The surface in question is a mostly helical face of a cyanobacterial acetyltransferase, together with a loop near its N-terminus. It mixes hydrophobic side chains with charged and polar ones, and the binder is an antibody Fv.

Target sequence: MANSDNATPDTNDITPQDVADTIEELQQYRERLLNETLNTAQRAKMKKSAVLKKLEPELERIDAILEQLRNRQAELTQNN

Starting design: VH: QVQLVQSGAEVKKPGASVKVSCKASGYTFELYFMHWVRQAPGQGLEWMGEIFPLNDETNYNEKFKSRVTMTRDTSTSTVYMELSSLRSEDTAVYYCARYDFALNSMLWGQGTTVTVSS VL: DIQMTQSPSSLSASVGDRVTITCRASQGVLFMLAWYQQKPGKAPKLLIYSADKLETGVPSRFSGSGSGTDFTFTISSLQPEDIATYYCQQSFGFPFTFGQGTKLEIK

This is the structural model for those sequences.
């Protein structure tokens, strides 16, 4: 596949792949946050629902960002 | 290599405004939050807020919300922080910082000194 | 706001000493805590992320531990270039907040 990443400042030309990579990175972060939170709850013998409640604001922030990234991804692929 | 290069030092009088720039390179500018943190002389670090350059959405520390505005110019990969109604206690070094999701932490610009004096 | 309290505010130690700095959060921040080093006239530099992970290129004499509300930062054998102020920072809740800093000097 030919690579056309010739934007010198790498800032004005978002590609679908850039957005996809960012989505994947943020999804991996979200999964790590959930897994480490649940592992902490298990070790402390705490209810998972109570610990997840404390995490909820950060999960909501992450999900809002993911929604915006997915919308941008859809925009970048629509007129193909 | 991520680089954040900020504008030069500013001297202002009380009641004025200051606008500090932060030019980013080495990553896809629109896809990562940019944060602003300040440090008064001899004091600690204080988070001022963030902007998501993709859509210009901001989230400000309530302490500054009535006086701070963060904007960006995607064509130049630059974020701006403007602080209005300056007081002497706003004398500080102002940092931009790119938030790194993998590290839950910030990668910092060099800082811009703003001095507010009569 | 989640208040971050560092101890001590300053300390003096000799080259080779083990140095320990603590950071306490007013509410739990899970693992979302970073440690920064700031030398005079410079921007903060990340040393430890996610409470106990060493940033790439940072010497292994630096370490972190803890979770929830109580965190510890350690320099196992102090070197002359470690003169700096050290800050913890939580990224669990807004506004992000920093400890007040610990100024480290070499005797």
């Amino acid at each position: 596949m030919a690579n056309s990443d010739n934007a010198t400042p790498d800032t004005n030309d978002i590609t679908p792949q850039d957005v996809a990579d960012t989505i994947e990175e943020l999804q991996q972060y979200r999964e790590r946050l959930l897994n480490e939170t649940l592992n902490t709850a298990q070790r402390a013998k705490m209810k998972k629902s109570a610990v997840l409640k404390k995490l909820e604001p950060e999960l909501e922030r992450i999900d809002a960002i993911l929604e915006q990234l997915r919308n941008r991804q859809a925009e970048l692929t629509q007129n193909n | 290599q991520v680089q954040l290069v900020q504008s030069g030092a500013e001297v202002k009088k009380p009641g004025a405004s200051v606008k500090v720039s932060c030019k980013a390179s080495g990553y896809t500018f629109e896809l990562y939050f940019m944060h602003w943190v300040r440090q008064a002389p001899g004091q600690g670090l204080e988070w001022m807020g963030e902007i998501f350059p993709l859509n210009d959405e901001t989230n400000y520390n309530e302490k500054f919300k009535s006086r701070v505005t963060m904007t960006r110019d995607t064509s130049t990969s630059t974020v701006y922080m403007e602080l209005s109604s300056l007081r002497s206690e706003d004398t500080a070094v102002y940092y931009c910082a790119r938030y790194d999701f993998a590290l839950n932490s910030m990668l910092w610009g060099q800082g811009t000194t703003v001095t507010v004096s009569s | 706001d989640i208040q971050m309290t560092q101890s001590p505010s300053s300390l003096s130690a000799s080259v080779g000493d083990r140095v320990t700095i603590t950071c306490r959060a007013s509410q739990g921040v899970l693992f979302m805590l970073a440690w920064y080093q700031q030398k005079p006239g410079k921007a903060p530099k990340l040393l430890i992320y996610s409470a106990d992970k060493l940033e790439t290129g940072v010497p292994s004499r630096f370490s972190g531990s803890g979770s929830g509300t109580d965190f510890t930062f350690t320099i196992s054998s102090l070197q002359p270039e470690d003169i700096a102020t050290y800050y913890c920072q939580q990224s669990f809740g807004f506004p992000f907040t920093f400890g007040q800093g610990t100024k480290l000097e070499i005797k």

All structures and binding effects here are computed, and none is measured. Numbering runs sequentially along each chain, and residues labelled heavy-chain or light-chain are the binder's.

Q: The starting design has no reliable pose from which to read contacts. What happens with heavy-chain p.Asn55Asp plus light-chain p.Met32Gln and p.Gly93Ile?

A: The variant ranks far higher and becomes the running best. Light-chain Gln32, in CDR-L1, hydrogen-bonds to target Tyr29, and heavy-chain Asp55, in CDR-H2, rests against target Gln68. Light-chain Ile93 makes no lasting contact. The glutamine amide may help fix the pose, but no edit can be credited alone.

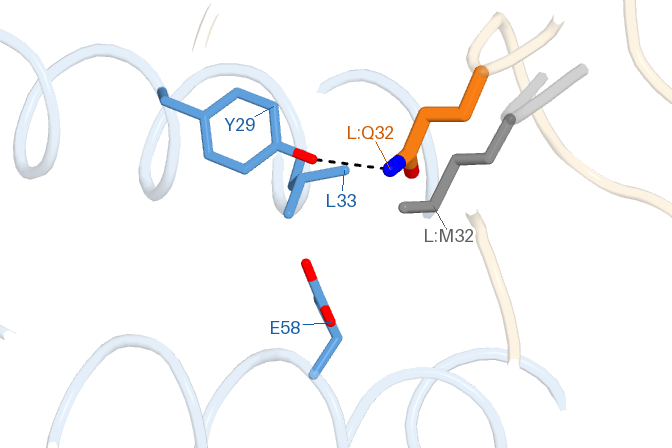
Light-chain p.Met32Gln, with the old side chain in gray, the new one in orange, and target Tyr29, Leu33 and Glu58 in blue. The close-ups each come from a single predicted structure, whose polar contacts are dashed; the text follows the consensus of the predictions, so the two can differ.

Q: In CDR-H3, heavy-chain Phe101 lies against target Leu26, while heavy-chain Asn104 packs against and hydrogen-bonds to target Tyr29. What do p.Phe101Leu and p.Asn104Ser do together?

A: They are predicted to be advantageous, and both are carried forward. The leucine reaches both Leu26 and Tyr29, and the serine keeps the hydrogen bond without the packing. Smaller side chains may let the loop settle around the tyrosine.

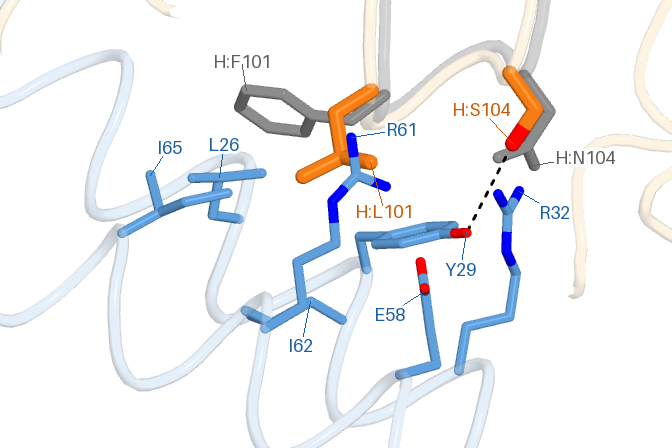
Heavy-chain p.Phe101Leu and p.Asn104Ser near target Leu26 and Tyr29.

Q: Light-chain Phe92, in CDR-L3, sits against target Leu55. How does p.Phe92Tyr fare?

A: It ranks lower and is dropped. The tyrosine only grazes target Lys54 and Leu55, and heavy-chain Phe33 loses its packing against target Arg61. A hydroxyl probably suits this hydrophobic contact poorly.

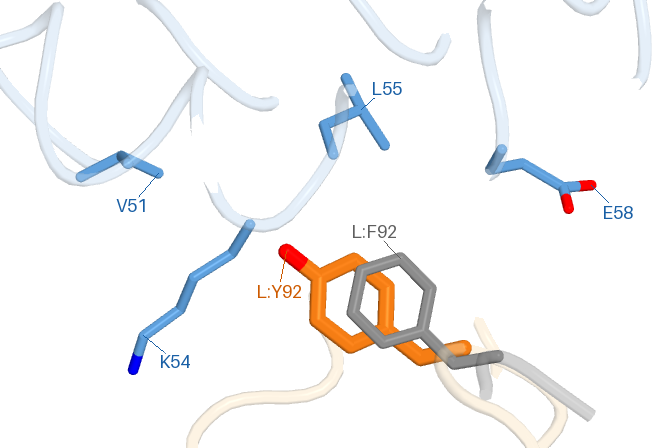
Light-chain p.Phe92Tyr beside target Lys54 and Leu55.

Q: In the same loop, light-chain Phe94 leans on target Arg61. What follows from p.Phe94Leu?

A: This variant is predicted to bind worse, so phenylalanine stays. Leucine hardly reaches Arg61. An aromatic face can lie along an arginine side chain, and the shorter leucine likely cannot replace it.

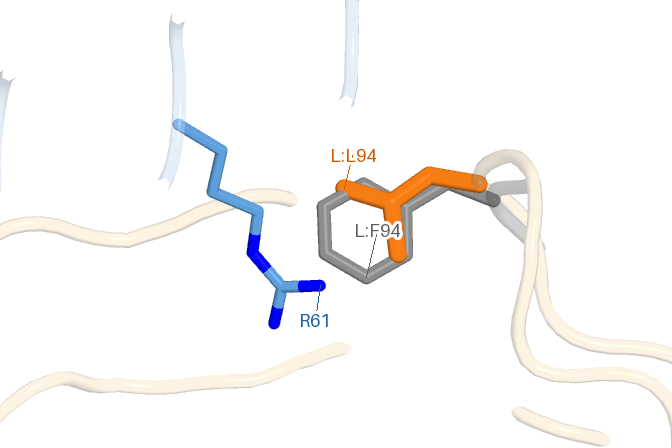
Light-chain p.Phe94Leu beside target Arg61.

Q: Heavy-chain Phe33, in CDR-H1, contacts target Arg61 and Ile65, and heavy-chain Leu101 contacts target Leu26 and Tyr29. Light-chain Ser50, in CDR-L2, brushes target Arg32. What about heavy-chain p.Phe33Tyr and p.Leu101Ile with light-chain p.Ser50Ala?

A: The combination is predicted to be severely damaging and is discarded. No dependable pose remains. The added hydroxyl or isoleucine's branch near the backbone could crowd the interface, but the cause cannot be isolated.

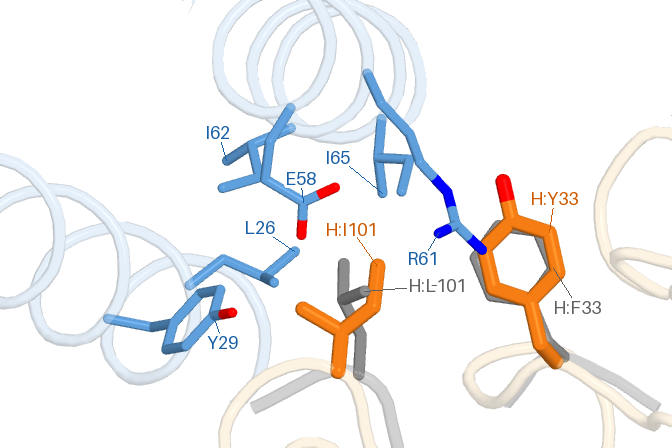
Heavy-chain p.Leu101Ile and p.Phe33Tyr with target Leu26, Tyr29, Arg61 and Ile65.

Q: Heavy-chain Thr28, in CDR-H1, packs against target Ile14 and Asp18 and hydrogen-bonds to the latter. Heavy-chain Ala102, in CDR-H3, meets target Glu25 and Tyr29, and light-chain Phe94 meets target Arg61. Where do heavy-chain p.Thr28Ser and p.Ala102Arg with light-chain p.Phe94Leu rank?

A: They rank lower, and none is kept. The serine retains only the Asp18 hydrogen bond, the arginine forms a salt bridge with Glu25 but leaves Tyr29, and the leucine again scarcely meets Arg61. That last edit ranks lower alone, so it may suffice to explain the result.

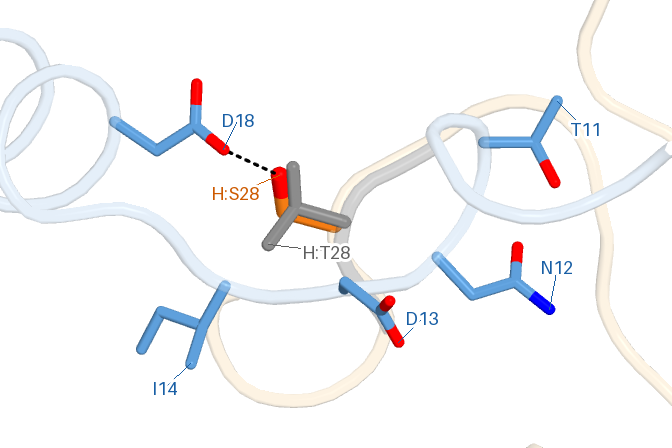
Heavy-chain p.Thr28Ser near target Ile14 and Asp18.

Q: Heavy-chain Gly26, in CDR-H1, makes a backbone hydrogen bond to target Asn12. What is the effect of p.Gly26Asn?

A: The edit is predicted to be tolerated, with no real gain, so glycine stays. The bond persists, presumably because it needs no particular side chain.

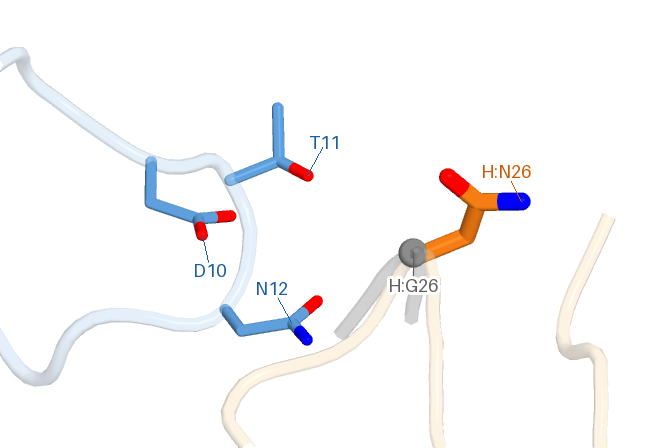
Heavy-chain p.Gly26Asn near target Thr11 and Asn12.

Q: Heavy-chain Glu30, in CDR-H1, touches target Ile14 and forms a salt bridge with target Arg72. Light-chain Phe31, in CDR-L1, lies across target Tyr29, Arg32, Leu33 and Glu36. What comes of heavy-chain p.Glu30Leu with light-chain p.Phe31Tyr?

A: The pair ranks far lower and is set aside. The leucine keeps Ile14 but cannot form the salt bridge, and the tyrosine loses Tyr29. Heavy-chain Ala24 and Gly26 also lose their backbone bonds to target Asn12, and heavy-chain Thr28 its bond to target Asp18. This wider loosening may matter more than either local loss.

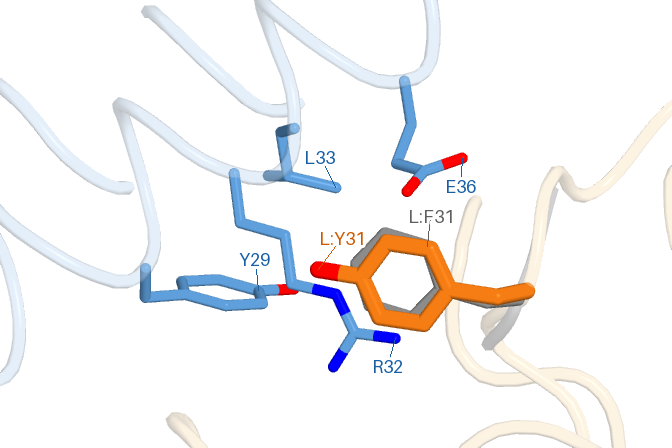
Light-chain p.Phe31Tyr among target Tyr29, Arg32, Leu33 and Glu36.

Q: Heavy-chain Thr28 touches target Ile14 and hydrogen-bonds to target Asp18, while heavy-chain Ser104 hydrogen-bonds to target Tyr29. What if they undergo p.Thr28Asn and p.Ser104Ile?

A: The variant is predicted to bind much worse and is not kept. Its pose is too uncertain to show contacts. Isoleucine's side chain cannot hydrogen-bond to Tyr29, which is a plausible cause, though the asparagine may contribute.

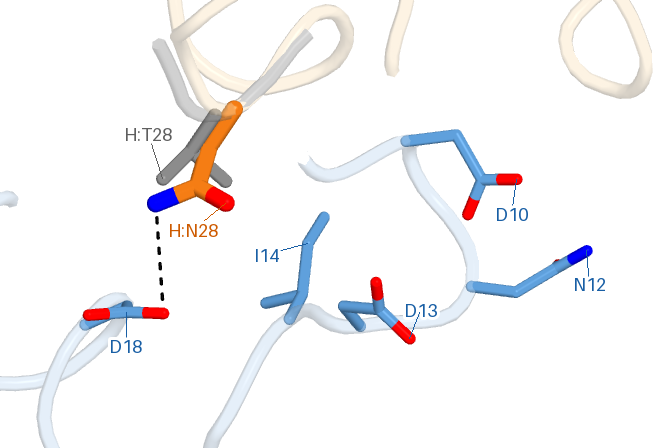
Heavy-chain p.Thr28Asn near target Asn12, Ile14 and Asp18.

Q: Back at heavy-chain Gly26, with its backbone bond to target Asn12, what does p.Gly26Leu do?

A: The ranking is about level, and the running best stands. The bond survives with leucine as with asparagine, suggesting that the side chain matters little here.

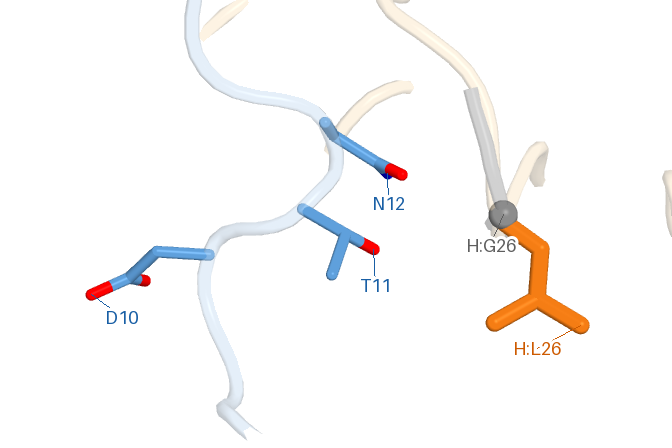
Heavy-chain p.Gly26Leu near target Thr11 and Asn12.

Q: Heavy-chain Thr28 still packs against target Ile14 and Asp18, hydrogen-bonding to the aspartate. How does p.Thr28Ser fare by itself?

A: It is predicted to be tolerated, though it is not adopted. Serine keeps the hydrogen bond and the Ile14 contact, so threonine's methyl group seems dispensable. Elsewhere, heavy-chain Leu31 gains target Val19, while heavy-chain Asp55 leaves target Gln68.

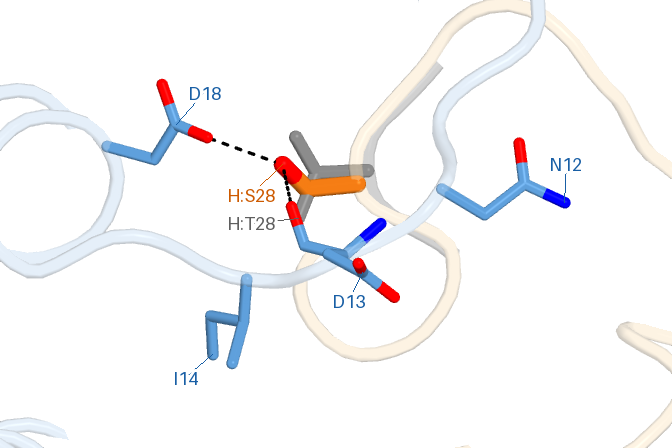
Heavy-chain p.Thr28Ser beside target Ile14 and Asp18.

Q: Heavy-chain Phe33 presses against target Arg61 and Ile65. What happens with p.Phe33Leu?

A: The variant is predicted to bind better and becomes the running best. Leucine only skims both residues, so local contacts do not explain the gain. Heavy-chain Leu31 picks up target Val19, and light-chain Gln27 hydrogen-bonds to target Lys54. Meanwhile, heavy-chain Gly26 and Phe29 lose backbone bonds to target Asn12, and heavy-chain Thr28 stops packing against target Asp18. Less bulk may let the whole binder reseat.

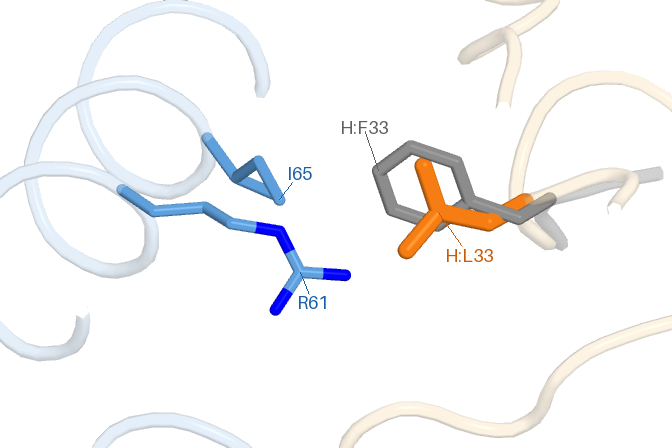
Heavy-chain p.Phe33Leu beside target Arg61 and Ile65.

Q: In this design, heavy-chain Glu30 pairs with target Arg72, and light-chain Phe31 covers target Tyr29, Arg32, Leu33 and Glu36. How do heavy-chain p.Glu30Leu and light-chain p.Phe31Tyr rank here?

A: They rank about the same as the running best, which is retained. The leucine touches target Ile14, but the salt bridge, the ring's Tyr29 contact and the bond from heavy-chain Thr28 to target Asp18 all go. These losses also accompany the earlier steep fall, so their cost appears to depend on the rest of the design.

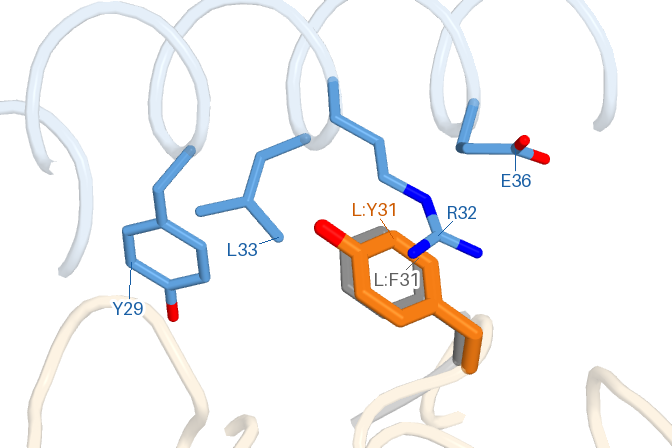
Light-chain p.Phe31Tyr with target Tyr29, Arg32, Leu33 and Glu36.

Q: In CDR-H1, heavy-chain Tyr27 brushes target Thr11 and Asn12, and heavy-chain Phe29 brushes Asn12. Light-chain Ile93, in CDR-L3, has no stable partner. What of heavy-chain p.Tyr27His and p.Phe29Asp with light-chain p.Ile93Tyr?

A: The predicted effect is strongly damaging, and the edits are dropped. The histidine packs against Thr11, the aspartate meets target Ile14, and the new tyrosine grazes target Lys54. Heavy-chain Leu33 and Leu101 gain packing against target Ile65 and Thr22 respectively, but heavy-chain Thr28 loses Ile14 and Asp18, and the salt bridge to target Arg72 breaks. Aromatics at these heavy-chain positions commonly support CDR-H1 from within, so replacing them may distort it.

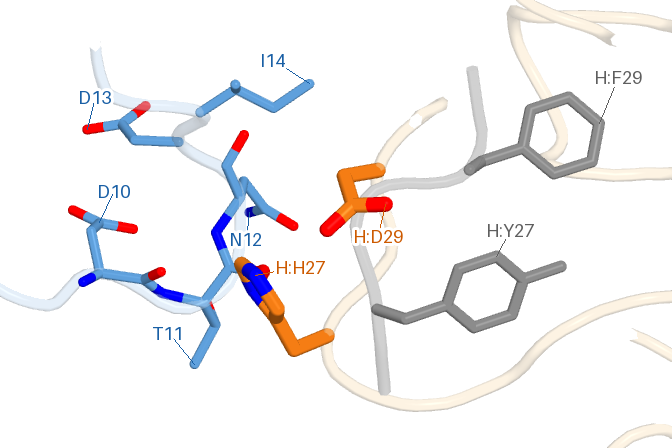
Heavy-chain p.Tyr27His and p.Phe29Asp near target Thr11, Asn12 and Ile14, with the old binder laid onto the new pose.

Q: Light-chain Gln27, in CDR-L1, hydrogen-bonds to target Lys54, while light-chain Ile93 has no steady contact. What do p.Gln27Asp and p.Ile93Tyr bring?

A: Predicted binding is essentially unchanged, and neither is carried forward. The aspartate forms a salt bridge with Lys54, which the tyrosine just brushes. An exposed ion pair may be worth little more than the hydrogen bond it replaces. Since the tyrosine is tolerated here, the previous fall more likely reflects the heavy-chain edits.

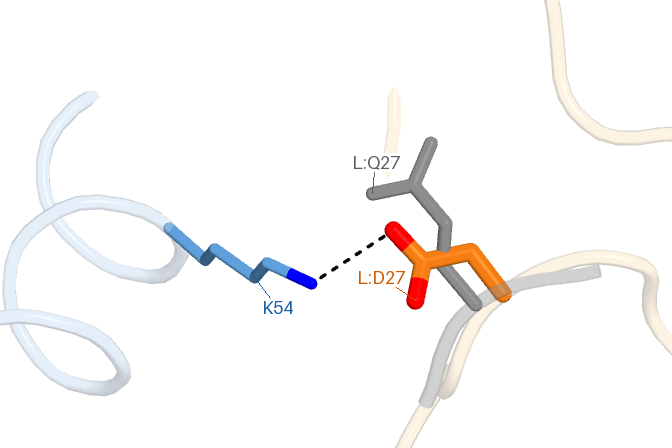
Light-chain p.Gln27Asp beside target Lys54.

Q: Light-chain Phe92 still rests on target Leu55. How does p.Phe92Tyr fare now that heavy-chain position 33 is leucine?

A: It ranks far lower and is discarded. The tyrosine makes only glancing contact with target Lys54, Leu55 and Glu58. In both backgrounds, the hydroxyl seems to keep the ring from settling on Leu55.

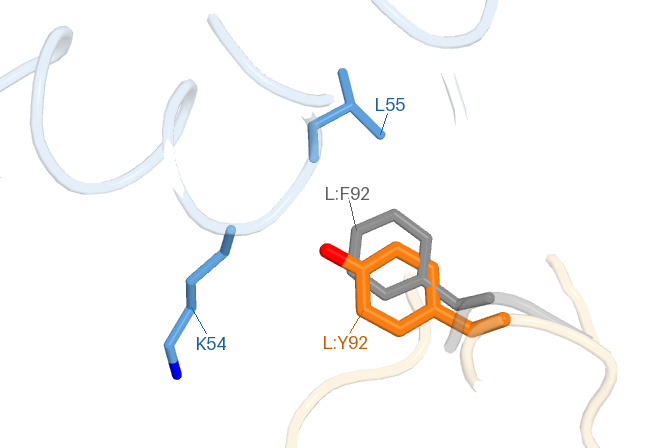
Light-chain p.Phe92Tyr near target Lys54 and Leu55.

The overall best carries heavy-chain p.Phe33Leu, p.Asn55Asp, p.Phe101Leu and p.Asn104Ser, with light-chain p.Met32Gln and p.Gly93Ile. It ranks far higher than the start, and its predicted interface is moderately confident.

Final design: VH: QVQLVQSGAEVKKPGASVKVSCKASGYTFELYLMHWVRQAPGQGLEWMGEIFPLDDETNYNEKFKSRVTMTRDTSTSTVYMELSSLRSEDTAVYYCARYDLALSSMLWGQGTTVTVSS VL: DIQMTQSPSSLSASVGDRVTITCRASQGVLFQLAWYQQKPGKAPKLLIYSADKLETGVPSRFSGSGSGTDFTFTISSLQPEDIATYYCQQSFIFPFTFGQGTKLEIK

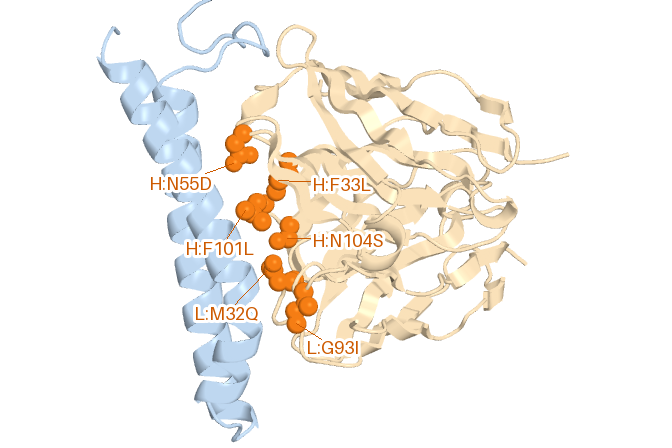
The whole final complex, with the target in pale blue, the binder in pale orange, and side chains that differ from the start as orange spheres.

The predictions favor a binder that surrounds target Tyr29, with hydrogen bonds from light-chain Gln32 and heavy-chain Ser104 and hydrophobic packing from heavy-chain Leu101 and light-chain Phe31. They favor light-chain Phe92 against target Leu55, light-chain Phe94 against target Arg61, and leucine over phenylalanine at heavy-chain position 33. A small hydroxyl side chain at heavy-chain position 28 suits target Asp18, while heavy-chain position 26 is permissive.

Other modelled contacts are never varied: heavy-chain Glu50 pairs with target Arg61, and heavy-chain Leu31, Phe52 and Leu54 cover target Val19, Ile65 and Leu69 respectively. Heavy-chain Asp100 sits near the like-charged target Glu25, a possible liability that goes untested.

The predictions disfavor tyrosine at light-chain position 92 and leucine at light-chain position 94. From combined edits alone, they also caution against losing the polar group at heavy-chain position 104 or the aromatics at heavy-chain positions 27 and 29. Neither variant that adds a salt bridge ranks higher, so fit appears to count for more than extra charge pairs.